Scientist: The target is the archaeal UPF0175 protein AF_0597: MGEGVYVRLWFPKDITKILGEKRLEEEAKLLVAIELYREGIVSLGKAAEIADLSIREFLYELRRRNVPLNYDLEELQKDIDVVGELL

The starting design is an antibody Fv: VH: QVQLQQSGPRLVRPSQTLSLTCAISGDSITKTLYAWSWIRQSPSRGLEWLGRTIYLKRQINKYAVSVESRITVNPDTSRNQFTLQLNSVTPEDTALYYCARTDLGYLLSLWVDYWGQGTLVTVSS VL: QSALTQPASVSGSPGQSITISCTGTSSDIGEDNFVHWYQQHPDKAPKVLLYEDSKRPSGVSSRFSGSKSGNTASLTISGLQAEDQADYHCQSLNSKFLLVFGGGTKLTVL

Modelled complex:
Amino acid sequence: MGEGVYVRLWFPKDITKILGEKRLEEEAKLLVAIELYREGIVSLGKAAEIADLSIREFLYELRRRNVPLNYDLEELQKDIDVVGELL
Amino acid sequence: QVQLQQSGPRLVRPSQTLSLTCAISGDSITKTLYAWSWIRQSPSRGLEWLGRTIYLKRQINKYAVSVESRITVNPDTSRNQFTLQLNSVTPEDTALYYCARTDLGYLLSLWVDYWGQGTLVTVSS
Amino acid sequence: QSALTQPASVSGSPGQSITISCTGTSSDIGEDNFVHWYQQHPDKAPKVLLYEDSKRPSGVSSRFSGSKSGNTASLTISGLQAEDQADYHCQSLNSKFLLVFGGGTKLTVL
């Protein structure tokens, strides 16, 4: 994991009482990672890193949300070390 | 329509190497993203997945723990085939052997969508 | 021995419904993986019946349905017919990305 930055997000207190701050942080990171992946801004491996999930956990979240995997042979070859560990 | 056609010997002596070939028609081992698997079936153990190869720029293989020290699965991209080699066989390796195409799904759900016809291999003196 | 546990046999009469269970450890069946089902008639290769817990391939009757809860998957066959007499196998992808099968269930249609 390289250098990184923190981004501050404001939420109403009643939302944090319902979900808890840790769960809210985890959901926000996951949703951002999914959108960056969907837009093609980050690879599958980088998206999982952003979400603080294993590749298997991140793939499950994509499946559960019906987010398509944009994998053809060319795209998966960019992540061949990550894909090879799964397969 | 995808078809998997198996070939190879049906009798193998103990301590020798069992070798089988699976020819693929209606699909391409280099141009589609599937896993190419070997599965065997015996009355005592039922269906038993042995291993797979995926050809993704390079060969990516995974094997069942029970056979990982003795097994090799290789693609033959020029002939659109893949092979099984199982070394040092014993009579417990007697089984009906299938080659299979395994759909990758979301990379989480690997399931077999096409099976070869099966080859009964007997290991005995 | 099989990683997934299925009953060795199940029977039912035509028109009835039956359910075949498939149970594993949490590493073999859980919330983050899928169970698939195969039908195998005598002297034939298996064929996929359901994939990803409950999805039916084209050509598979809606009489076949599947579900998964906890570490147990279930295959339900409604309106039993004589041609349903076969062996049924479950399969998952375990936490180490290895395919694991159940021991199989022989369904007899009385």

How does it sit?

Colleague: The structures and outcomes here are all computed, with no experimental measurements behind them. H: and L: mark the binder's heavy and light chains, target residues have no prefix, and numbering is sequential along each chain.

In CDR-H3, H:Tyr106, H:Leu107 and H:Leu108 lie against the helix bearing Arg56 to Arg63 and the loop after it. CDR-H2 reaches Leu76, Asp81 and Leu87. The light chain forms salt bridges from L:Asp32 to Arg56 and from L:Glu52 to Arg63.

Scientist: Rate H:K57D/H:L104F as positive, negative, or null for affinity.

Colleague: Negative, by prediction. H:Lys57 only grazes Gln77, and H:Leu104 has no consistent partner. With the charge reversed at one site and a ring added at the other, the mutant cannot be placed reliably, so contacts don't explain the loss. The starting design remains our template, the best so far.

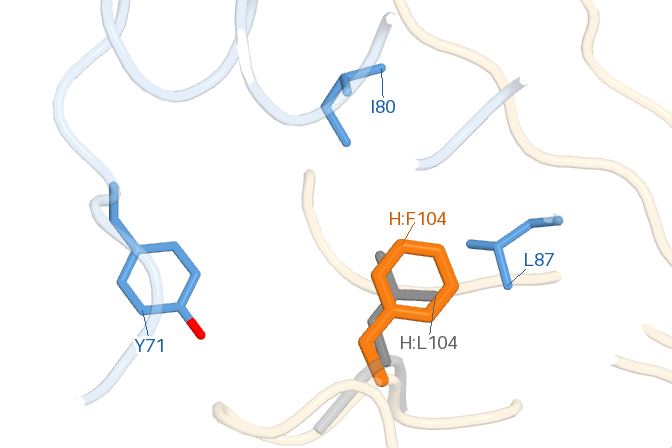
H:L104F near Tyr71, Ile80 and Leu87, with the old side chain gray, the new one orange and target residues blue. Each close-up shows one of several predicted models, with close polar atoms joined by dashes; the text counts only contacts that most of the models share.

Scientist: Would L:D32Y be a gain or a loss for binding to the target?

Colleague: Neither one, as modelled. This CDR-L1 position trades its salt bridge to Arg56 for a ring resting against Arg56, Glu57 and Tyr60, while H:Leu108 loses touch with Leu59 and Tyr60. The new packing may roughly repay what is lost. The template stays.

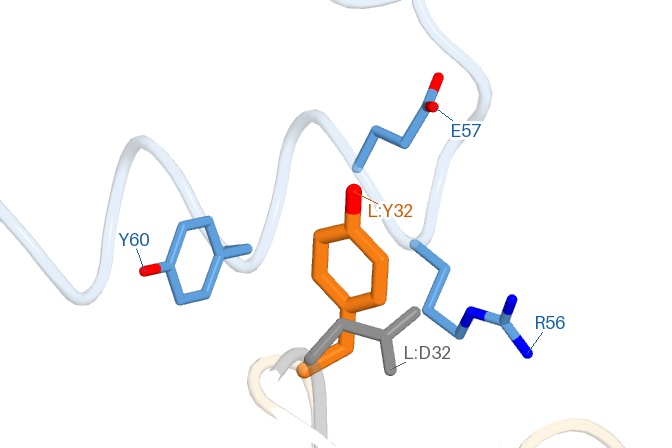
L:D32Y beside Arg56, Glu57 and Tyr60.

Scientist: Does H:L33H/H:Y106V hurt binding?

Colleague: Yes, it is predicted to. H:Leu33 in CDR-H1 touches Tyr71 and Leu76, while H:Tyr106 covers Leu62, Arg63, Pro68 and Leu69 and hydrogen-bonds to the Val67 backbone. The mutant has no dependable placement. Histidine is more polar than leucine, and valine lacks tyrosine's reach and hydroxyl, so either substitution could be responsible.

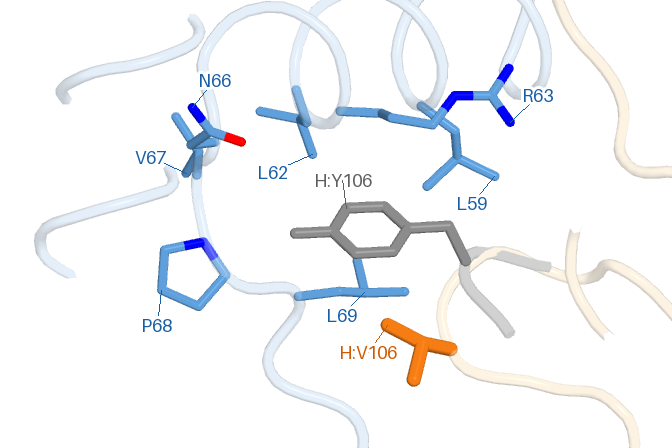
H:Y106V with Leu62, Arg63, Val67, Pro68 and Leu69.

Scientist: Label the H:G105E/L:N33S mutant as gain, loss, or neutral.

Colleague: A predicted gain, and it becomes the template. Neither glycine nor glutamate at H:105 holds a steady contact. L:Asn33 brushes Arg56, and the serine brushes Tyr60 too. Their neighbours change more: L:Asp32 adds a backbone hydrogen bond to Arg56, and both it and L:Phe34 settle against Tyr60, although H:Lys62 lets go of Glu85 and H:Tyr106 of Leu69. CDR-L1 may be seated better, but neither substitution can take the credit alone.

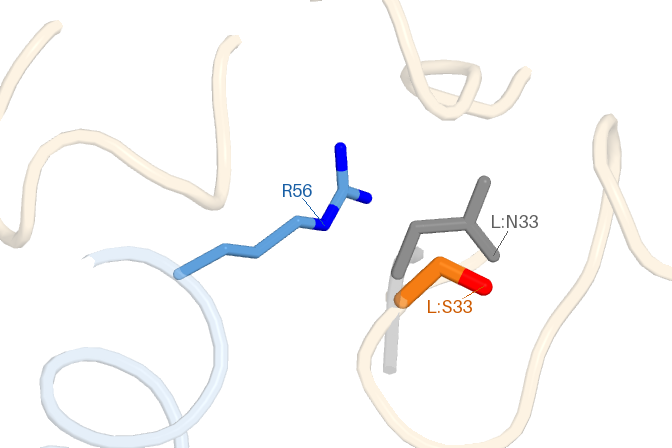
L:N33S beside Arg56.

Scientist: Does H:R52S make this a better or a worse binder?

Colleague: A worse binder, computationally. H:Arg52 in CDR-H2 just reaches Leu87, whereas serine makes no stable contact, and H:Ile54 loses Leu87 as well. The long arginine perhaps supports the surface that receives the target's tail, and it stays.

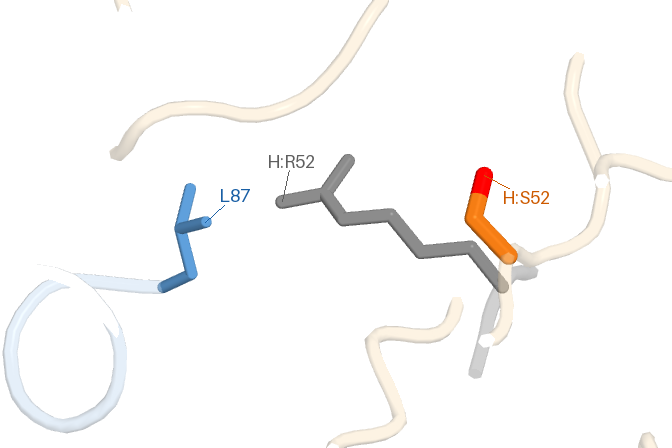
H:R52S near Leu87.

Scientist: Rate H:I54A/H:K57L as positive, negative, or null.

Colleague: Positive, the predictions say. Alanine at H:54 gives up isoleucine's contact with Leu87. At H:57, where lysine merely skims Gln77, leucine nestles against Leu73, Leu76, Gln77 and Ile80. That largely hydrophobic helix face plausibly prefers a nonpolar partner, though the two substitutions are not separated. Elsewhere H:Leu104 gains a backbone hydrogen bond to Tyr71, and H:Leu33 shifts from Leu76 to Tyr71. Both substitutions join the template.

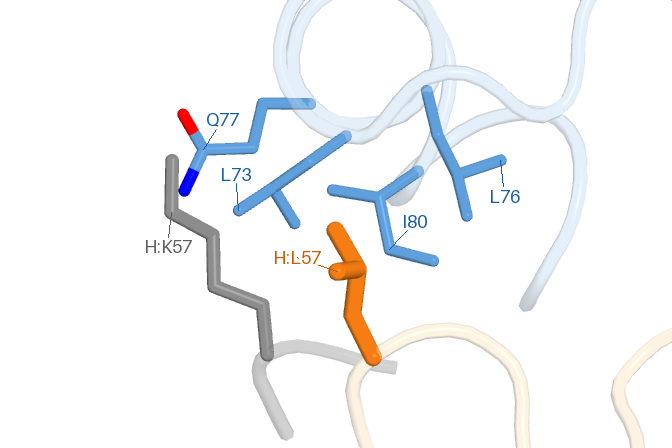
H:K57L with Leu73, Leu76, Gln77 and Ile80.

Scientist: Would H:L107F be a gain or a loss?

Colleague: A computed loss. H:Leu107 sits among Leu59, Leu69, Val83 and Leu87. Phenylalanine keeps them all and adds Tyr71, so the contacts alone don't account for it. My inference is that this hydrophobic pocket fits a branched leucine better than a larger, flat ring.

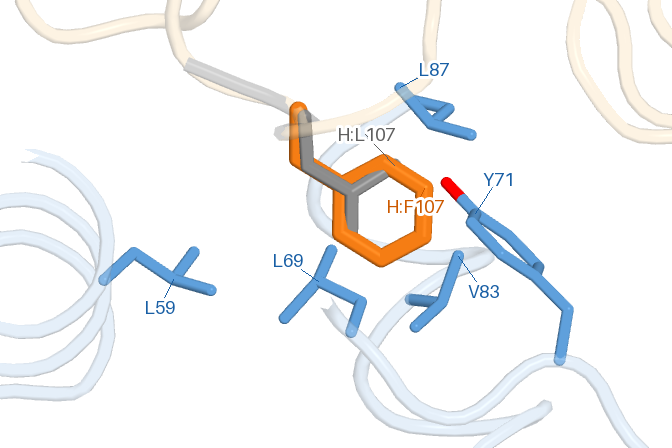
H:L107F among Leu59, Leu69, Tyr71, Val83 and Leu87.

Scientist: Does H:Y106I/L:D53T hurt binding?

Colleague: Yes, predicted binding weakens. Isoleucine rests on Arg63 as the tyrosine does in this template, and L:53 in CDR-L2 has no lasting contact with either side chain. The cause is unclear, though an aromatic ring may suit arginine's flat, charged group better than an aliphatic chain does.

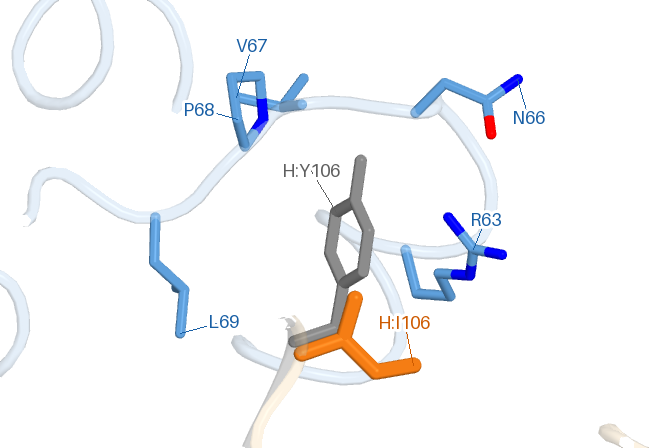
H:Y106I with Arg63 and the loop from Asn66 to Leu69.

Scientist: Label H:Y106E/L:D32E as gain, loss, or neutral.

Colleague: A large predicted loss. In the template, H:Tyr106 leans on Arg63, while L:Asp32 holds Arg56 by a salt bridge and a backbone hydrogen bond and lies against Glu57 and Tyr60. No trustworthy arrangement emerges for the mutant. Glutamate at H:106 removes the ring, and the longer acid at L:32 might worsen repulsion from Glu57. Placing acids near arginines is apparently not enough.

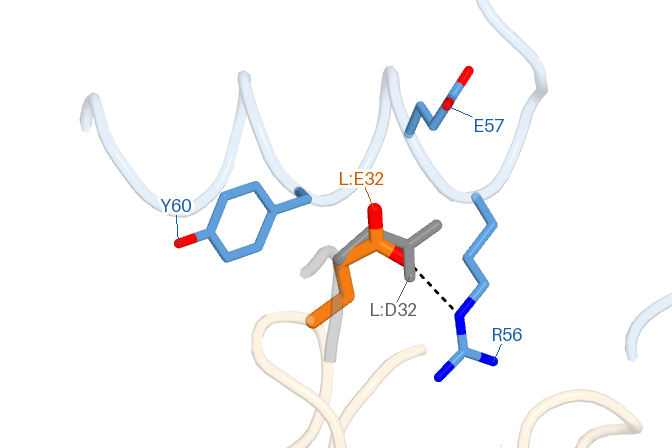
L:D32E beside Arg56, Glu57 and Tyr60.

Scientist: Does H:L104N/L:E31L give a better or a worse binder?

Colleague: A worse one, as modelled. Asparagine at H:104 in CDR-H3 still meets Leu87 but lacks the backbone hydrogen bond to Tyr71. Leucine at L:31 loses glutamate's faint touch on Tyr60, and adjacent L:Asp32 loses its backbone bond to Arg56. H:Leu56 packs more extensively, but that seems not to compensate. Either substitution may have nudged its loop.

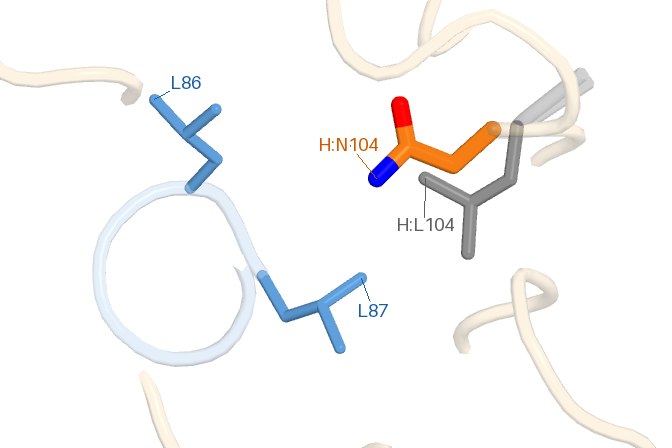
H:L104N near Leu86 and Leu87.

Scientist: Rate H:L108Y/L:S95E as positive, negative, or null.

Colleague: Strongly negative, by prediction. H:Leu108 fits against Arg56, Leu59 and Tyr60, and L:Ser95 in CDR-L3 lightly touches Arg56. The mutant's position on the target is too uncertain to read. Both substitutions add bulk near Arg56, so crowding is a possible cause.

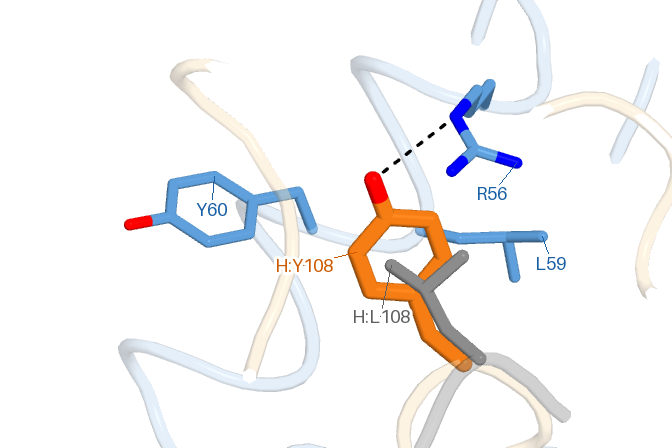
H:L108Y with Arg56, Leu59 and Tyr60.

Scientist: Would H:L56A/L:D53I be a gain or a loss?

Colleague: A loss is expected. H:Leu56 in CDR-H2 has glancing contacts with Ile80, Val83 and Leu87, whereas alanine meets Gln77 instead. L:53 remains without a steady partner. H:Ile60 leaves Gly84 and L:Asp32 loses its backbone bond to Arg56, suggesting a shift in the whole fit that I cannot assign to one substitution.

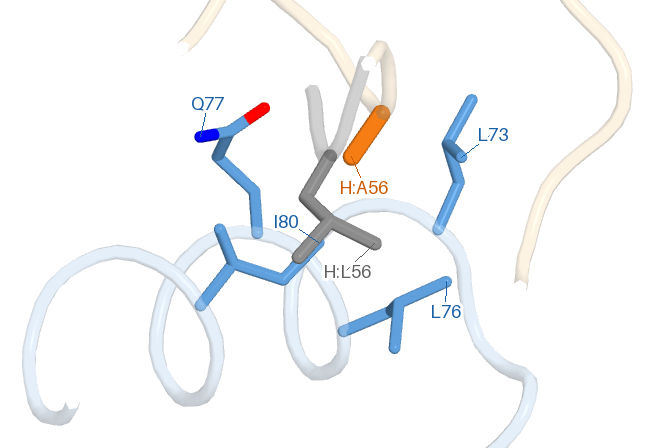
H:L56A with Leu73, Leu76, Gln77 and Ile80, the old binder laid onto the new pose.

Scientist: Does H:Y106P/L:D32Y hurt binding?

Colleague: Yes, in the predictions it does. Proline still touches Arg63. Tyrosine at L:32 keeps the backbone bond to Arg56 and the packing with Glu57 and Tyr60, but forfeits the salt bridge. H:Lys62 also loses its hydrogen bond to the Leu86 backbone. Since L:D32Y alone is about neutral, suspicion falls on proline, which removes the aromatic ring and constrains the backbone. That comparison comes from an earlier template, however.

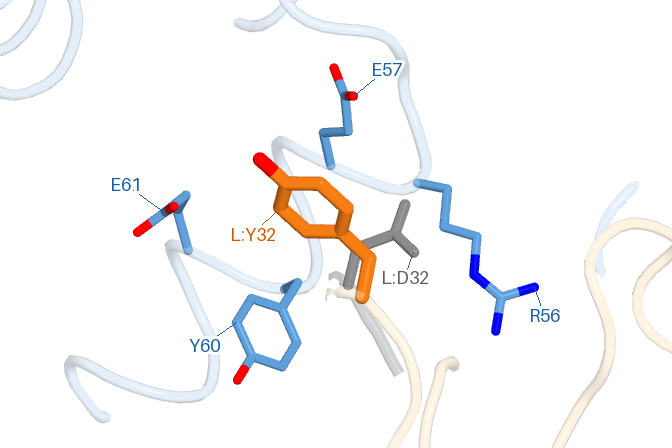
L:D32Y with Arg56, Glu57, Tyr60 and Glu61.

Scientist: Label H:L56H as gain, loss, or neutral.

Colleague: Loss, as computed. Histidine lies against Leu76, Val83 and Leu87, a fuller contact than leucine's, and the hydrogen bond to the Leu86 backbone passes from H:Lys62 to H:Arg52. Those packing partners are all hydrophobic, so shielding a polar ring from water may cost more than the closer contact returns.

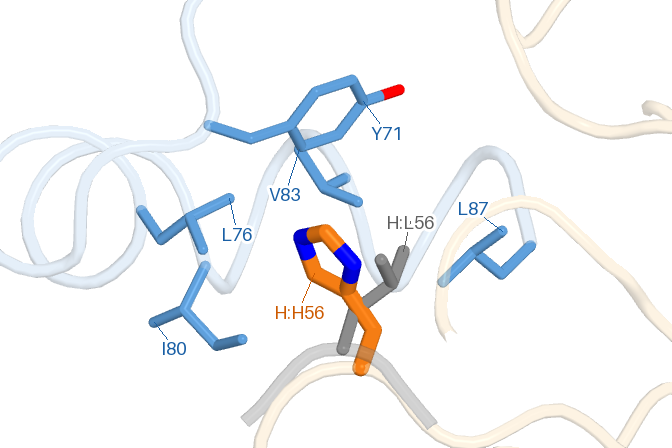
H:L56H among Tyr71, Leu76, Ile80, Val83 and Leu87.

Scientist: Does L:E52D turn this into a better or a worse binder?

Colleague: A better binder, by prediction, and it becomes the template. In CDR-L2, aspartate keeps both the packing and the salt bridge with Arg63 while being one methylene shorter. Elsewhere H:Glu105 trades its backbone bond to Tyr71 for a backbone-to-backbone bond with Leu69, H:Tyr106 reaches Asn66, and H:Thr32 meets Tyr71, though H:Leu57 loses Leu73 and L:Phe97 loses Arg56. The shorter acid may let CDR-H3 settle better along the target's loop.

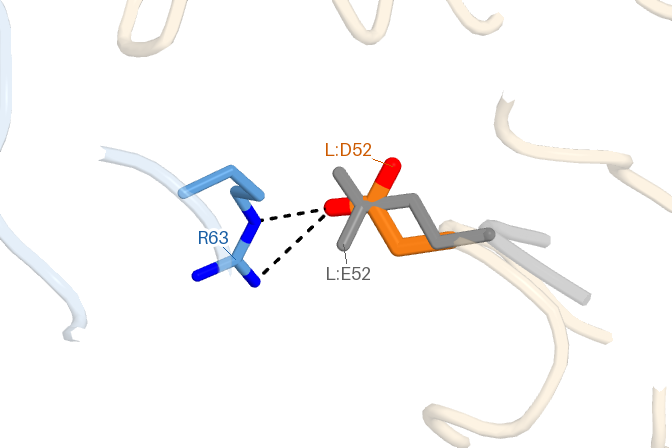
L:E52D beside Arg63.

Scientist: Rate H:L108Y/L:D32F as positive, negative, or null.

Colleague: Negative by a wide margin, as modelled. Tyrosine at H:108 retains leucine's partners and even hydrogen-bonds to Arg56. Phenylalanine at L:32 rests on Glu57 and Tyr60 but loses the salt bridge and backbone bond to Arg56, and the backbone bonds from L:Leu93 and L:Asn94 to that arginine vanish too. The rings seem to disrupt its site. Both mutants containing H:L108Y fare far worse, although neither isolates it.

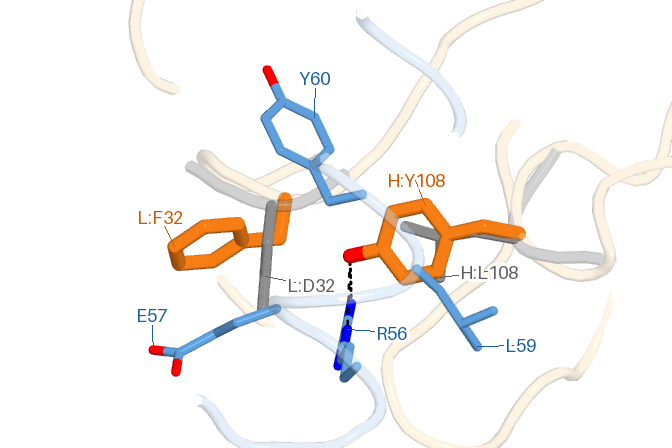
H:L108Y/L:D32F with Arg56, Glu57, Leu59 and Tyr60.

Scientist: Which design is best overall?

Colleague: The one carrying H:I54A/H:K57L/H:G105E/L:N33S/L:E52D. It is predicted to bind far better than the start, with moderate confidence in its interface. Its sequence is: VH: QVQLQQSGPRLVRPSQTLSLTCAISGDSITKTLYAWSWIRQSPSRGLEWLGRTAYLLRQINKYAVSVESRITVNPDTSRNQFTLQLNSVTPEDTALYYCARTDLEYLLSLWVDYWGQGTLVTVSS VL: QSALTQPASVSGSPGQSITISCTGTSSDIGEDSFVHWYQQHPDKAPKVLLYDDSKRPSGVSSRFSGSKSGNTASLTISGLQAEDQADYHCQSLNSKFLLVFGGGTKLTVL

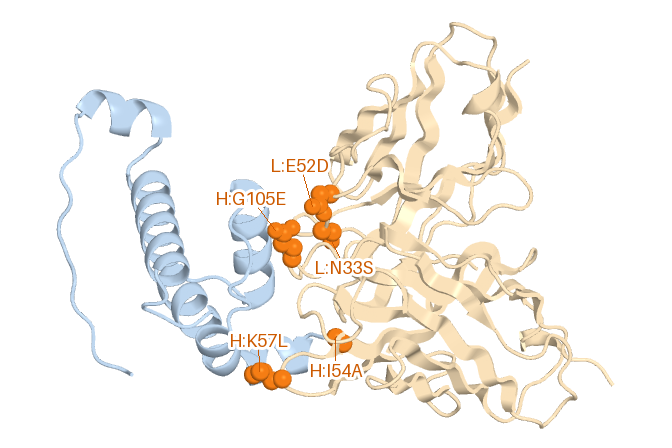
The whole final complex, target pale blue and binder pale orange, with side chains that differ from the start as orange spheres.

Scientist: What does this target want from a binder?

Colleague: The predictions favor a hydrophobic centre of leucines: H:Leu107 among Leu59, Leu69, Val83 and Leu87, H:Leu108 against Arg56, Leu59 and Tyr60, and H:Leu57 on Leu76, Gln77 and Ile80. They favor tyrosine at H:106 across Arg63 and the following loop, with backbone hydrogen bonds from H:Leu104 to Tyr71 and from H:Glu105 to Leu69.

Around that centre, they favor short acids at the arginines: L:Asp52 for Arg63, and L:Asp32 for Arg56, although tyrosine is tolerated there in the starting design. L:Ser33 and the CDR-L3 backbone also hold Arg56, and H:Arg58 pairs with Asp81.

They disfavor phenylalanine at H:107, histidine at H:56 and serine at H:52. On the less direct evidence of paired substitutions, avoid replacing H:Tyr106 or crowding Arg56 with a ring at H:108. Matching shape and polarity appears to matter more here than adding contacts.